A methionine flanked by leucines marks this site on the tRNA-binding domain of cytoplasmic methionine–tRNA ligase from Arabidopsis thaliana. The binder is an antibody Fv with a heavy chain (HC) and a light chain (LC), each numbered sequentially. All structures and binding effects here are model predictions, and experiments might show something different.

Target sequence: TMARLDIRVGKIVKAEKHPKADALYVEEIDVGGGEIRTVVSGLVKYIPLEEMQNRMVCVLCNLKPAKMRDIVSQAMVLAASSSDGSKVELVEPPKTANIGERVT

Starting design: VH: QVQLVQSGAEVKKPGASVKVSCKASGYDFLQYNMHWVRQAPGQGLEWMGYIDTIFGTVKYNEKFKGKATMTSDTSASTAYMELSSLRSDDTAVYYCARSEYALRDMDYWGQGTTVTVSS VL: DIVMTQSPSTLSASVGDRVTITCKASQSIDDFLAWYQQKPGKAPKLLISDATYLESGVPSRFSGSGSGTEFTLTISSLQPDDFATYFCQQTYLFPFTFGQGTKLEIK

Predicted structure:
Amino acid sequence: TMARLDIRVGKIVKAEKHPKADALYVEEIDVGGGEIRTVVSGLVKYIPLEEMQNRMVCVLCNLKPAKMRDIVSQAMVLAASSSDGSKVELVEPPKTANIGERVT
Amino acid sequence: QVQLVQSGAEVKKPGASVKVSCKASGYDFLQYNMHWVRQAPGQGLEWMGYIDTIFGTVKYNEKFKGKATMTSDTSASTAYMELSSLRSDDTAVYYCARSEYALRDMDYWGQGTTVTVSS
Amino acid sequence: DIVMTQSPSTLSASVGDRVTITCKASQSIDDFLAWYQQKPGKAPKLLISDATYLESGVPSRFSGSGSGTEFTLTISSLQPDDFATYFCQQTYLFPFTFGQGTKLEIK
């Protein structure tokens, strides 16, 4: 079976457009305990930059780091497509959840 | 180095089923969705759907609902597509292809599996 | 379903020519368009994503342009290795439909 998924509540403390890829953001995400991870995500076309800032998100934390267009991504922020595919939205944790809590 | 290696060619009779496998290596299987694309002889490409390898959920092209069943086995880094109730017009090359999570462009493709359905 | 229409269906050109292939969508797809190259007996290869982004390892003679409903793939100086069939694909709405293909033949 697959290794257990380590999905945590995180907070995007800073997001910027990727310097080498128009469709990617580079985010710094607080995943609890002061641990900040760099995450690269393909959300530019779907979510305006200002809506990425300070956003509470679900973060898959137990992936091997991956280089995405020259920037190492240390986790994955979770998103879902609308039924017709025209929209992609961040999966949001419950509003009462604390940064670093495990999400199931 | 990224590889997507598909199972070998299949010859089937009408009414049978076939399960095509697509084994991934050289990258983290969970970081990519897996798409399936068919190409009938002498024809263009047709997108069949994709599986989200994190949650196992599938978005099917409506044309193939009930015909195709897409699954994955994360522990084996392998995606599967089963075609049921085969007909002669299911004869095609079937490709798996990956896309980065939250992206939709298929940046690496398997070699293709030829499925031939004949009486 | 969004219909993707490529033109021409077949294109003959000489080494060194500048060639363009056009892809038209039946409704706006913004820049959600990819271009693939397929050689006989081989899987497609991604050349361009997001209408204009040249994928790593793809020669710089390839470029893409357009947004909305009309898109072009341009090869600035055709090489013998470019003999292939080219497909566009929209990635805006499910299902992610392909154009019918353009076969590029070297004179």
């Amino acid at each position: 079976t697959m290794a257990r998924l380590d999905i945590r509540v995180g907070k995007i403390v800073k997001a910027e457009k990727h310097p080498k890829a128009d469709a990617l953001y580079v985010e710094e995400i607080d995943v609890g305990g002061g641990e900040i991870r760099t995450v690269v995500s393909g959300l530019v076309k779907y979510i305006p930059l200002e809506e990425m800032q300070n956003r509470m998100v679900c973060v898959l934390c137990n992936l091997k780091p991956a280089k995405m267009r020259d920037i190492v991504s240390q986790a994955m922020v979770l998103a879902a497509s609308s039924s017709d595919g025209s929209k992609v939205e961040l999966v949001e944790p419950p509003k009462t959840a604390n940064i670093g809590e495990r999400v199931t | 180095q990224v590889q997507l290696v598909q199972s070998g060619a299949e010859v089937k009779k009408p009414g049978a089923s076939v399960k095509v496998s697509c084994k991934a290596s050289g990258y983290d299987f969970l970081q990519y969705n897996m798409h399936w694309v068919r190409q009938a002889p002498g024809q263009g490409l047709e997108w069949m759907g994709y599986i989200d390898t994190i949650f196992g959920t599938v978005k099917y092209n409506e044309k193939f609902k009930g015909k195709a069943t897409m699954t994955s086995d994360t522990s084996a880094s392998t995606a599967y597509m089963e075609l049921s109730s085969l007909r002669s017009d299911d004869t095609a090359v079937y490709y798996c292809a990956r896309s980065e999570y939250a992206l939709r462009d298929m940046d690496y493709w398997g070699q293709g599996t030829t499925v031939t359905v004949s009486s | 379903d969004i219909v993707m229409t490529q033109s021409p269906s077949t294109l003959s050109a000489s080494v060194g020519d500048r060639v363009t292939i056009t892809c038209k969508a039946s409704q706006s797809i913004d820049d959600f368009l990819a271009w693939y190259q397929q050689k006989p007996g081989k899987a497609p290869k991604l050349l361009i994503s997001d209408a204009t982004y040249l994928e790593s390892g793809v020669p710089s003679r390839f470029s893409g342009s357009g947004s909305g409903t009309e898109f072009t793939l341009t090869i600035s100086s055709l090489q013998p290795d470019d003999f292939a069939t080219y497909f566009c694909q929209q990635t805006y709405l499910f299902p992610f439909t392909f154009g019918q293909g353009t076969k590029l033949e070297i004179k």

That methionine is target M76, which forms a nonpolar patch with L60, L63 and L78, covered by the HC loops. The LC meets target K45 and R69, and both chains reach the target stretch from S81 to S86.

## HC D28I and R104S

What happens when HC D28I and R104S remove two charges? The candidate is predicted to bind worse than the start. HC D28 rests against target L63 and hydrogen-bonds to the K64 backbone, whereas isoleucine offers only packing against target K64 and A66. HC R104 bonds to target S81 and the G85 backbone, while serine finds no lasting partner. Either loss could matter.

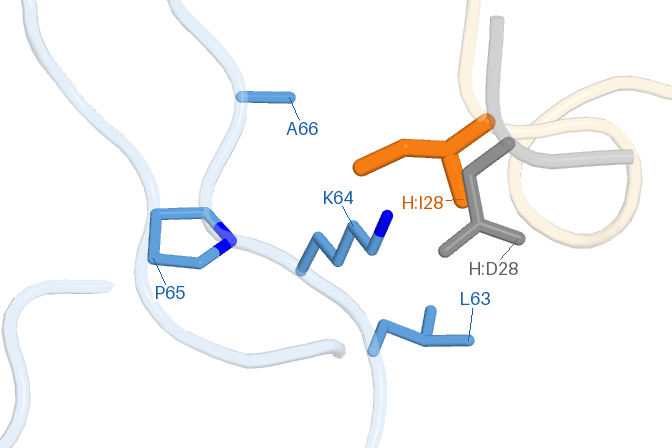
HC D28I is shown with the old side chain in gray, the new in orange, and target L63, K64, P65 and A66 in blue. Each close-up shows one of several predicted models, with close polar atoms joined by dashes; a bond that most other predictions lack is treated as absent in the text.

## HC R104A

What does HC R104A do alone? It is computed to be unfavorable. Alanine cannot make the arginine's bonds to target S81 and G85, and the binder shifts. HC D105 gains a salt bridge with target R69, but HC K59 and Y101 lose their bonds to the target backbone. The long arginine probably helps hold the whole binder in position.

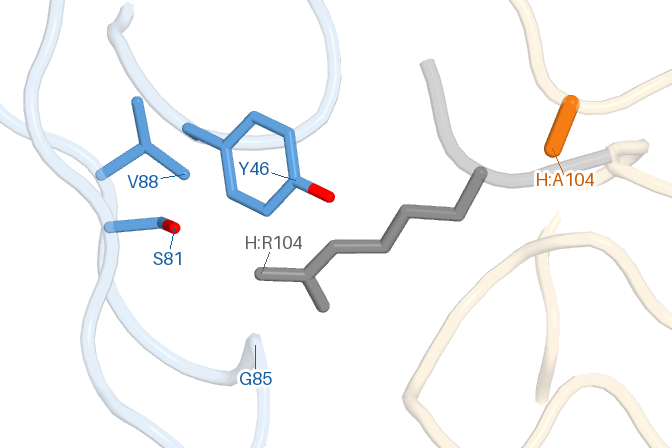
HC R104A appears beside target Y46, S81, G85 and V88.

## LC D31R and E55D

How do LC D31R and E55D fare together? Predicted binding is about the same, so the starting design stays. Position 31 gives up its salt bridge with target K45, and the shorter acid at 55 gives up one with target R69. These bridges seem dispensable, perhaps because LC D50 and Y53 also engage the same target residues.

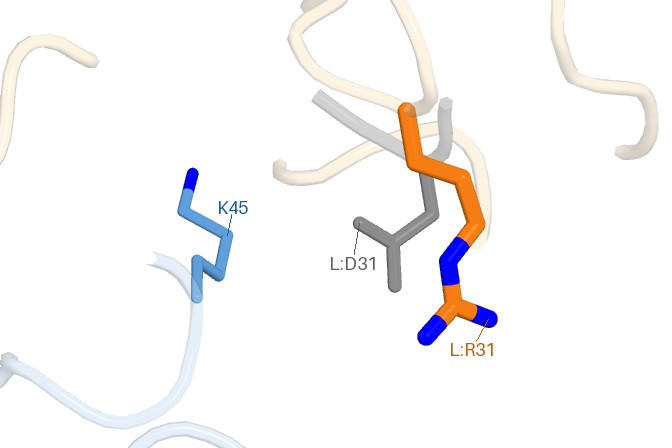
LC D31R is shown with target K45.

## HC I54W

What if HC I54W brings a larger side chain to the nonpolar patch? It is predicted to diminish binding greatly. Isoleucine, in the second HC loop, sits against target L60 and M76. With tryptophan the binder cannot be placed reliably, so there are no new contacts to interpret, though the ring may simply be too bulky.

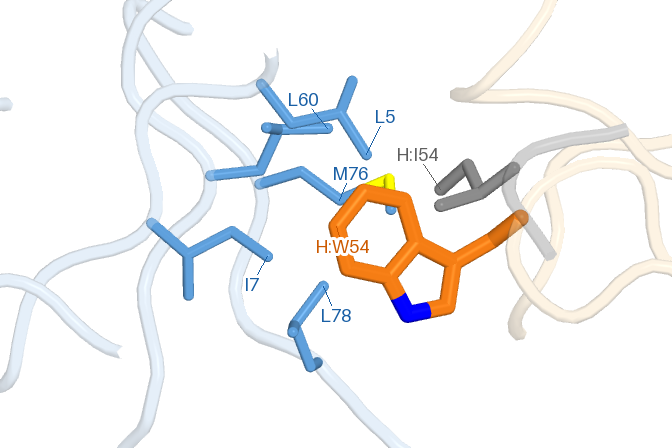
HC I54W is drawn among target L5, I7, L60, M76 and L78.

## HC Q31L and LC F94R

What comes of pairing HC Q31L with LC F94R? The pair is computed to be roughly neutral and is not kept. In a shifted pose, leucine retains glutamine's contact with target L63 but leaves M76 for K64 and A66. Arginine trades phenylalanine's packing on target S81, D84 and G85 for hydrogen bonds to the S82 and S83 backbone. Gains and losses may cancel.

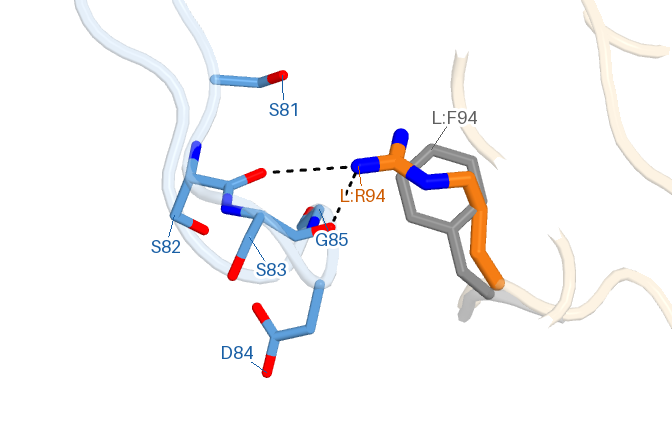
LC F94R is shown along target S81 to G85, with the old binder laid onto the new pose.

## HC E100D

What does shortening an acid in the third HC loop, through E100D, bring? This candidate is predicted to bind worse. Glutamate lies against target M68, which aspartate only grazes. Next door, HC Y101 loses target L78 and moves its hydrogen bond from the backbone of target A79 to that of A75. Reach appears to matter at position 100, since the charge is unchanged.

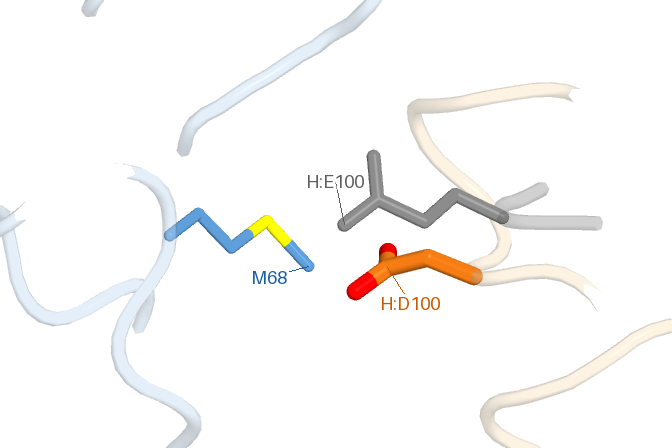
HC E100D appears next to target M68.

## HC D52V and LC T91H

How does the design respond to HC D52V with LC T91H? Predicted binding hardly changes, and neither is carried forward. Neither position holds a stable contact with the target, before or after. The pose does move, with HC Y101 leaving target L78 and gaining L63 and M68, so residues can influence an interface indirectly.

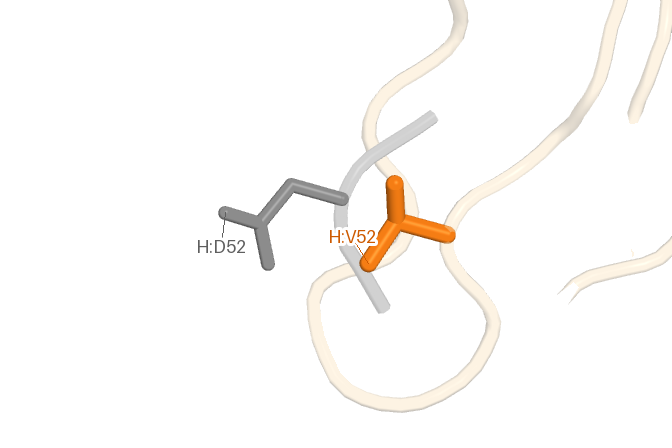
HC D52V is shown with no target residue close enough to draw.

## HC L30N and Y101R

What follows from HC L30N and Y101R? Together they are computed to be unfavorable. Leucine packs against target L63, while asparagine merely brushes it and M76. Arginine keeps tyrosine's contact with target M76 but loses L78 and the bond to the A79 backbone. More polar side chains may suit this greasy surface poorly, although their separate effects are unknown.

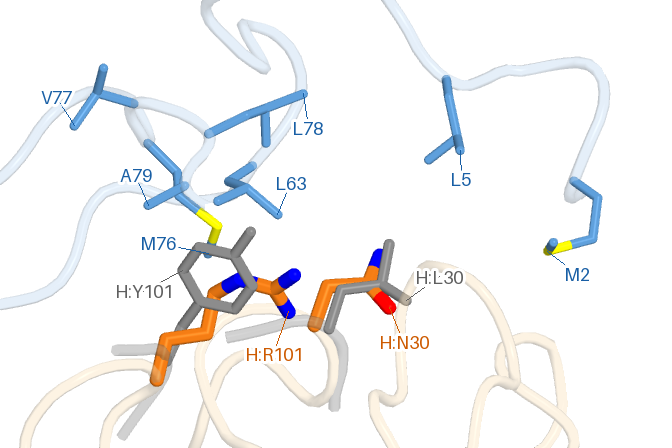
HC Y101R and L30N are drawn with target residues including L63, M76, L78 and A79.

## LC F94N

What is the effect of LC F94N, in the third LC loop? It is predicted to diminish binding. Phenylalanine covers target S81, D84 and G85, and its backbone bonds to that of D84. Asparagine retains only packing on target D84, and HC K59 loses its bond to target S83. A small side chain probably covers too little of this loop.

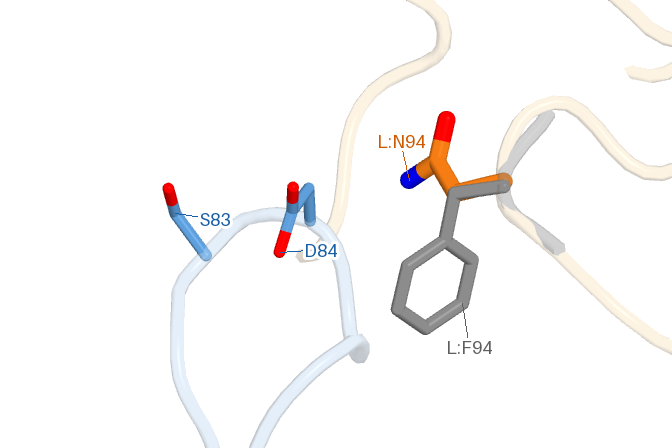
LC F94N is shown near target S83 and D84, with the old binder laid onto the new pose.

## HC E100F

What if HC E100F puts a ring in place of the acid? The candidate is predicted to bind better and becomes the best design so far. Phenylalanine keeps the contact with target M68 and extends to L24 and S41. Together with the aspartate result, this suggests a largely nonpolar space that rewards being filled.

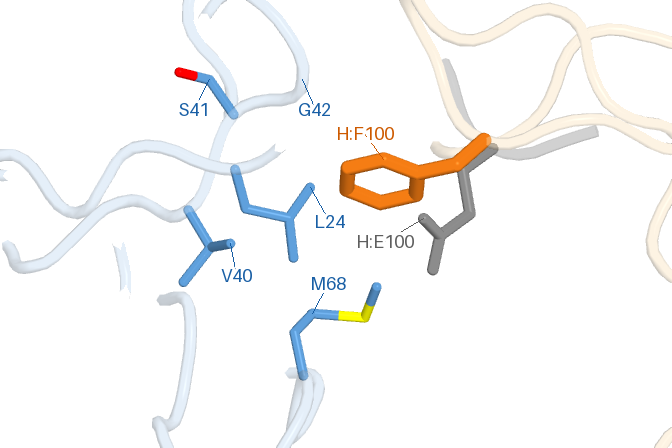
HC E100F is drawn among target L24, V40, S41, G42 and M68.

## HC Y32H

With HC F100 in place, what does HC Y32H do? It is computed to be about neutral, and tyrosine stays. Both rings only skim target M68, so there seems to be little contact to gain or lose in the exchange.

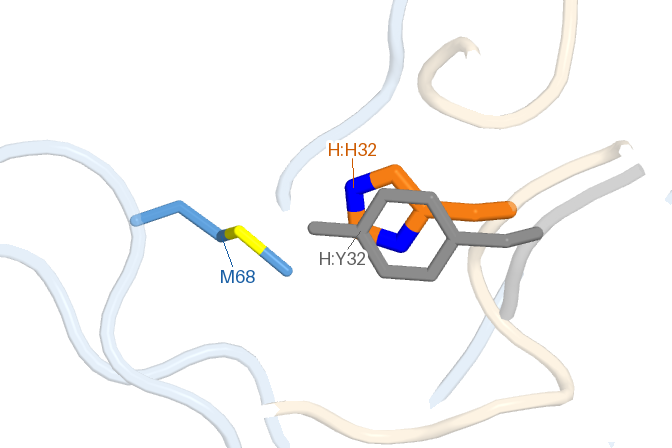
HC Y32H appears beside target M68.

## HC Y32N and I54E

And what of HC Y32N combined with I54E? This candidate is predicted to bind far worse. Beforehand, tyrosine lightly touches target M68 and isoleucine rests on target L60; afterward, no dependable pose emerges. Burying an acid against nonpolar residues is a plausible cause, but the asparagine may contribute.

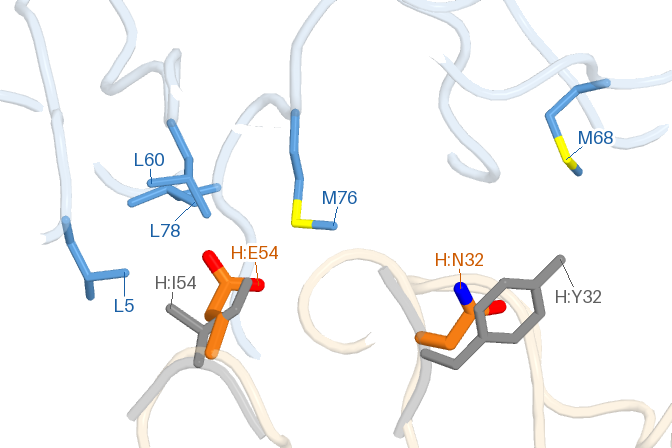
HC I54E and Y32N are shown with target L5, L60, M68, M76 and L78.

## HC D28E

What happens when HC D28E lengthens an acid in the first HC loop? The replacement is predicted to boost binding and joins HC F100 in the best design so far. Like aspartate, glutamate lies against target L63 and bonds to the K64 backbone. The contacts therefore do not explain the gain.

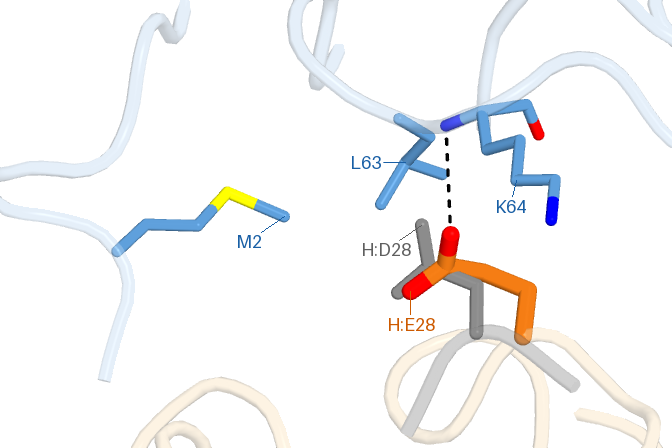
HC D28E is drawn near target M2, L63 and K64.

## HC Q31M and Y101H

Where do HC Q31M and Y101H take the design? The pair is computed to be favorable, and both are carried forward. Methionine keeps glutamine's contacts with target L63 and M76 and adds A66, as suits a flexible nonpolar chain. Histidine gives up tyrosine's packing on target L78 and A79 but preserves the M76 contact and the A79 backbone bond, a bond that arginine lacks here. Neither replacement is tested alone, so the credit cannot be assigned.

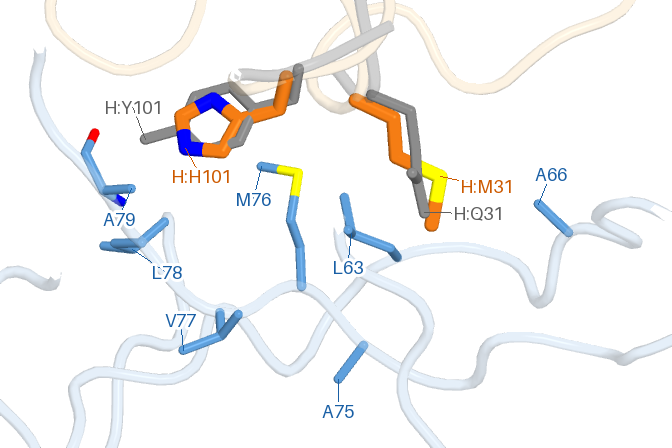
HC Y101H and Q31M appear with target L63, A66 and A75 to A79.

## HC I54A and LC F94H

How does HC I54A with LC F94H compare? It is predicted to bind worse than the best design so far. Isoleucine now contacts target L60, M76 and L78, whereas alanine scarcely reaches L5 and M76. Histidine keeps the backbone bond with target D84 and adds one to S83, but loses phenylalanine's packing on S81 and S83. Thinner packing at either site could be responsible.

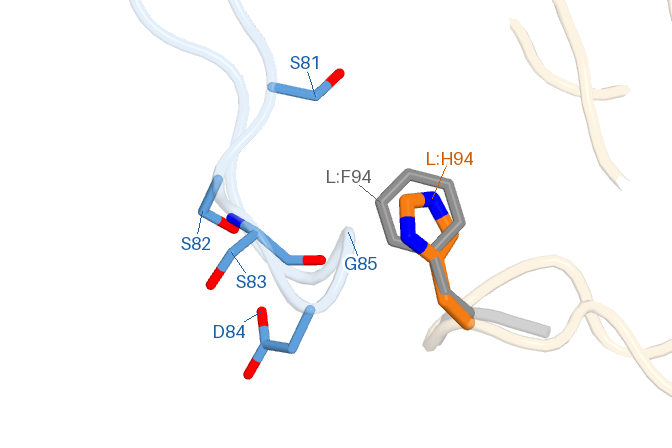
LC F94H is shown along target S81 to G85.

## HC I54R

What does a positive charge do in the patch, as in HC I54R? It is computed to be unfavorable. Arginine still lies against target L60 and M76 but lets go of L78, and HC L30 loses target L60. Its hydrocarbon stem may partly stand in for isoleucine, while its charged tip gains no partner.

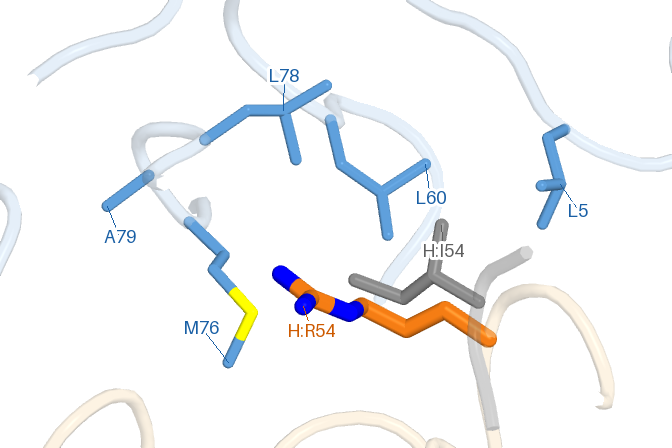
HC I54R is drawn among target L5, L60, M76, L78 and A79.

## HC I54D

And a negative charge, through HC I54D? This is predicted to diminish binding sharply. Of isoleucine's contacts with target L60, M76 and L78, only M76 remains, and a new bond from HC Y50 to target S81 does not compensate. Aspartate has little hydrocarbon to offer, and stripping water from its charge is probably costly.

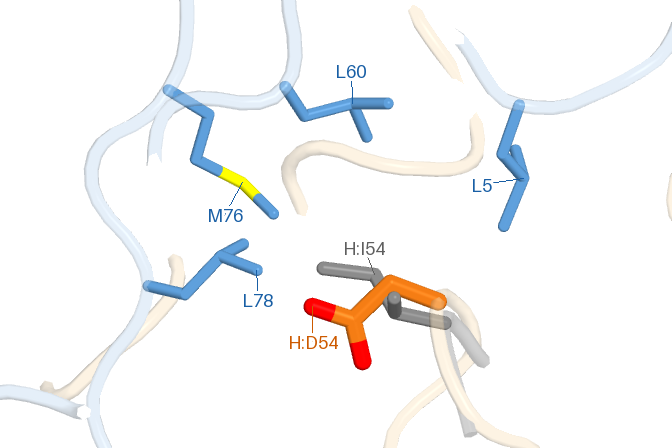
HC I54D appears with target L5, L60, M76 and L78.

## What the predictions favor

The best design overall carries HC D28E, Q31M, E100F and Y101H with an unchanged LC, and it is predicted to bind far better than the start, with a confidently modelled interface.

Final sequence: VH: QVQLVQSGAEVKKPGASVKVSCKASGYEFLMYNMHWVRQAPGQGLEWMGYIDTIFGTVKYNEKFKGKATMTSDTSASTAYMELSSLRSDDTAVYYCARSFHALRDMDYWGQGTTVTVSS VL: DIVMTQSPSTLSASVGDRVTITCKASQSIDDFLAWYQQKPGKAPKLLISDATYLESGVPSRFSGSGSGTEFTLTISSLQPDDFATYFCQQTYLFPFTFGQGTKLEIK

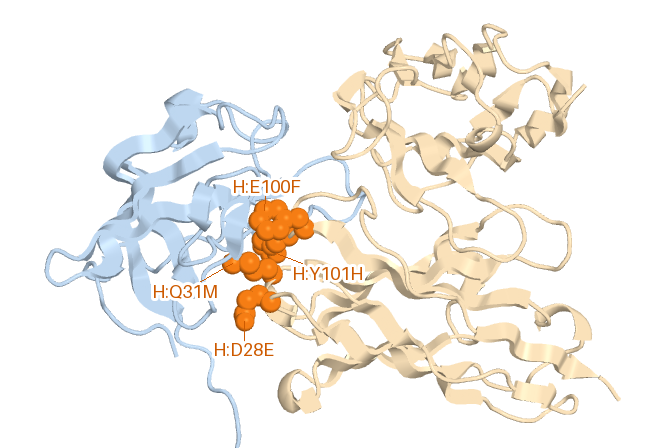
The whole final complex shows the target in pale blue, the binder in pale orange and the side chains that differ from the start as orange spheres.

The predictions favor well-fitted nonpolar side chains at the center. HC 54 does best as isoleucine against target L60, M76 and L78, and HC 100 as phenylalanine against target L24, V40, S41 and M68. HC M31 and H101 are favored as a pair around target M76, with HC L30 retained beside them.

Around that core, the predictions favor glutamate at HC 28 near target L63 and K64, arginine at HC 104 bonding to target S81 and G85, and a large residue such as phenylalanine at LC 94 along the target D84 loop. The salt bridges from LC 31 and 55 appear to matter less.

They disfavor charge or great bulk at HC 54, a shorter acid at HC 100, and small side chains at HC 104 or LC 94.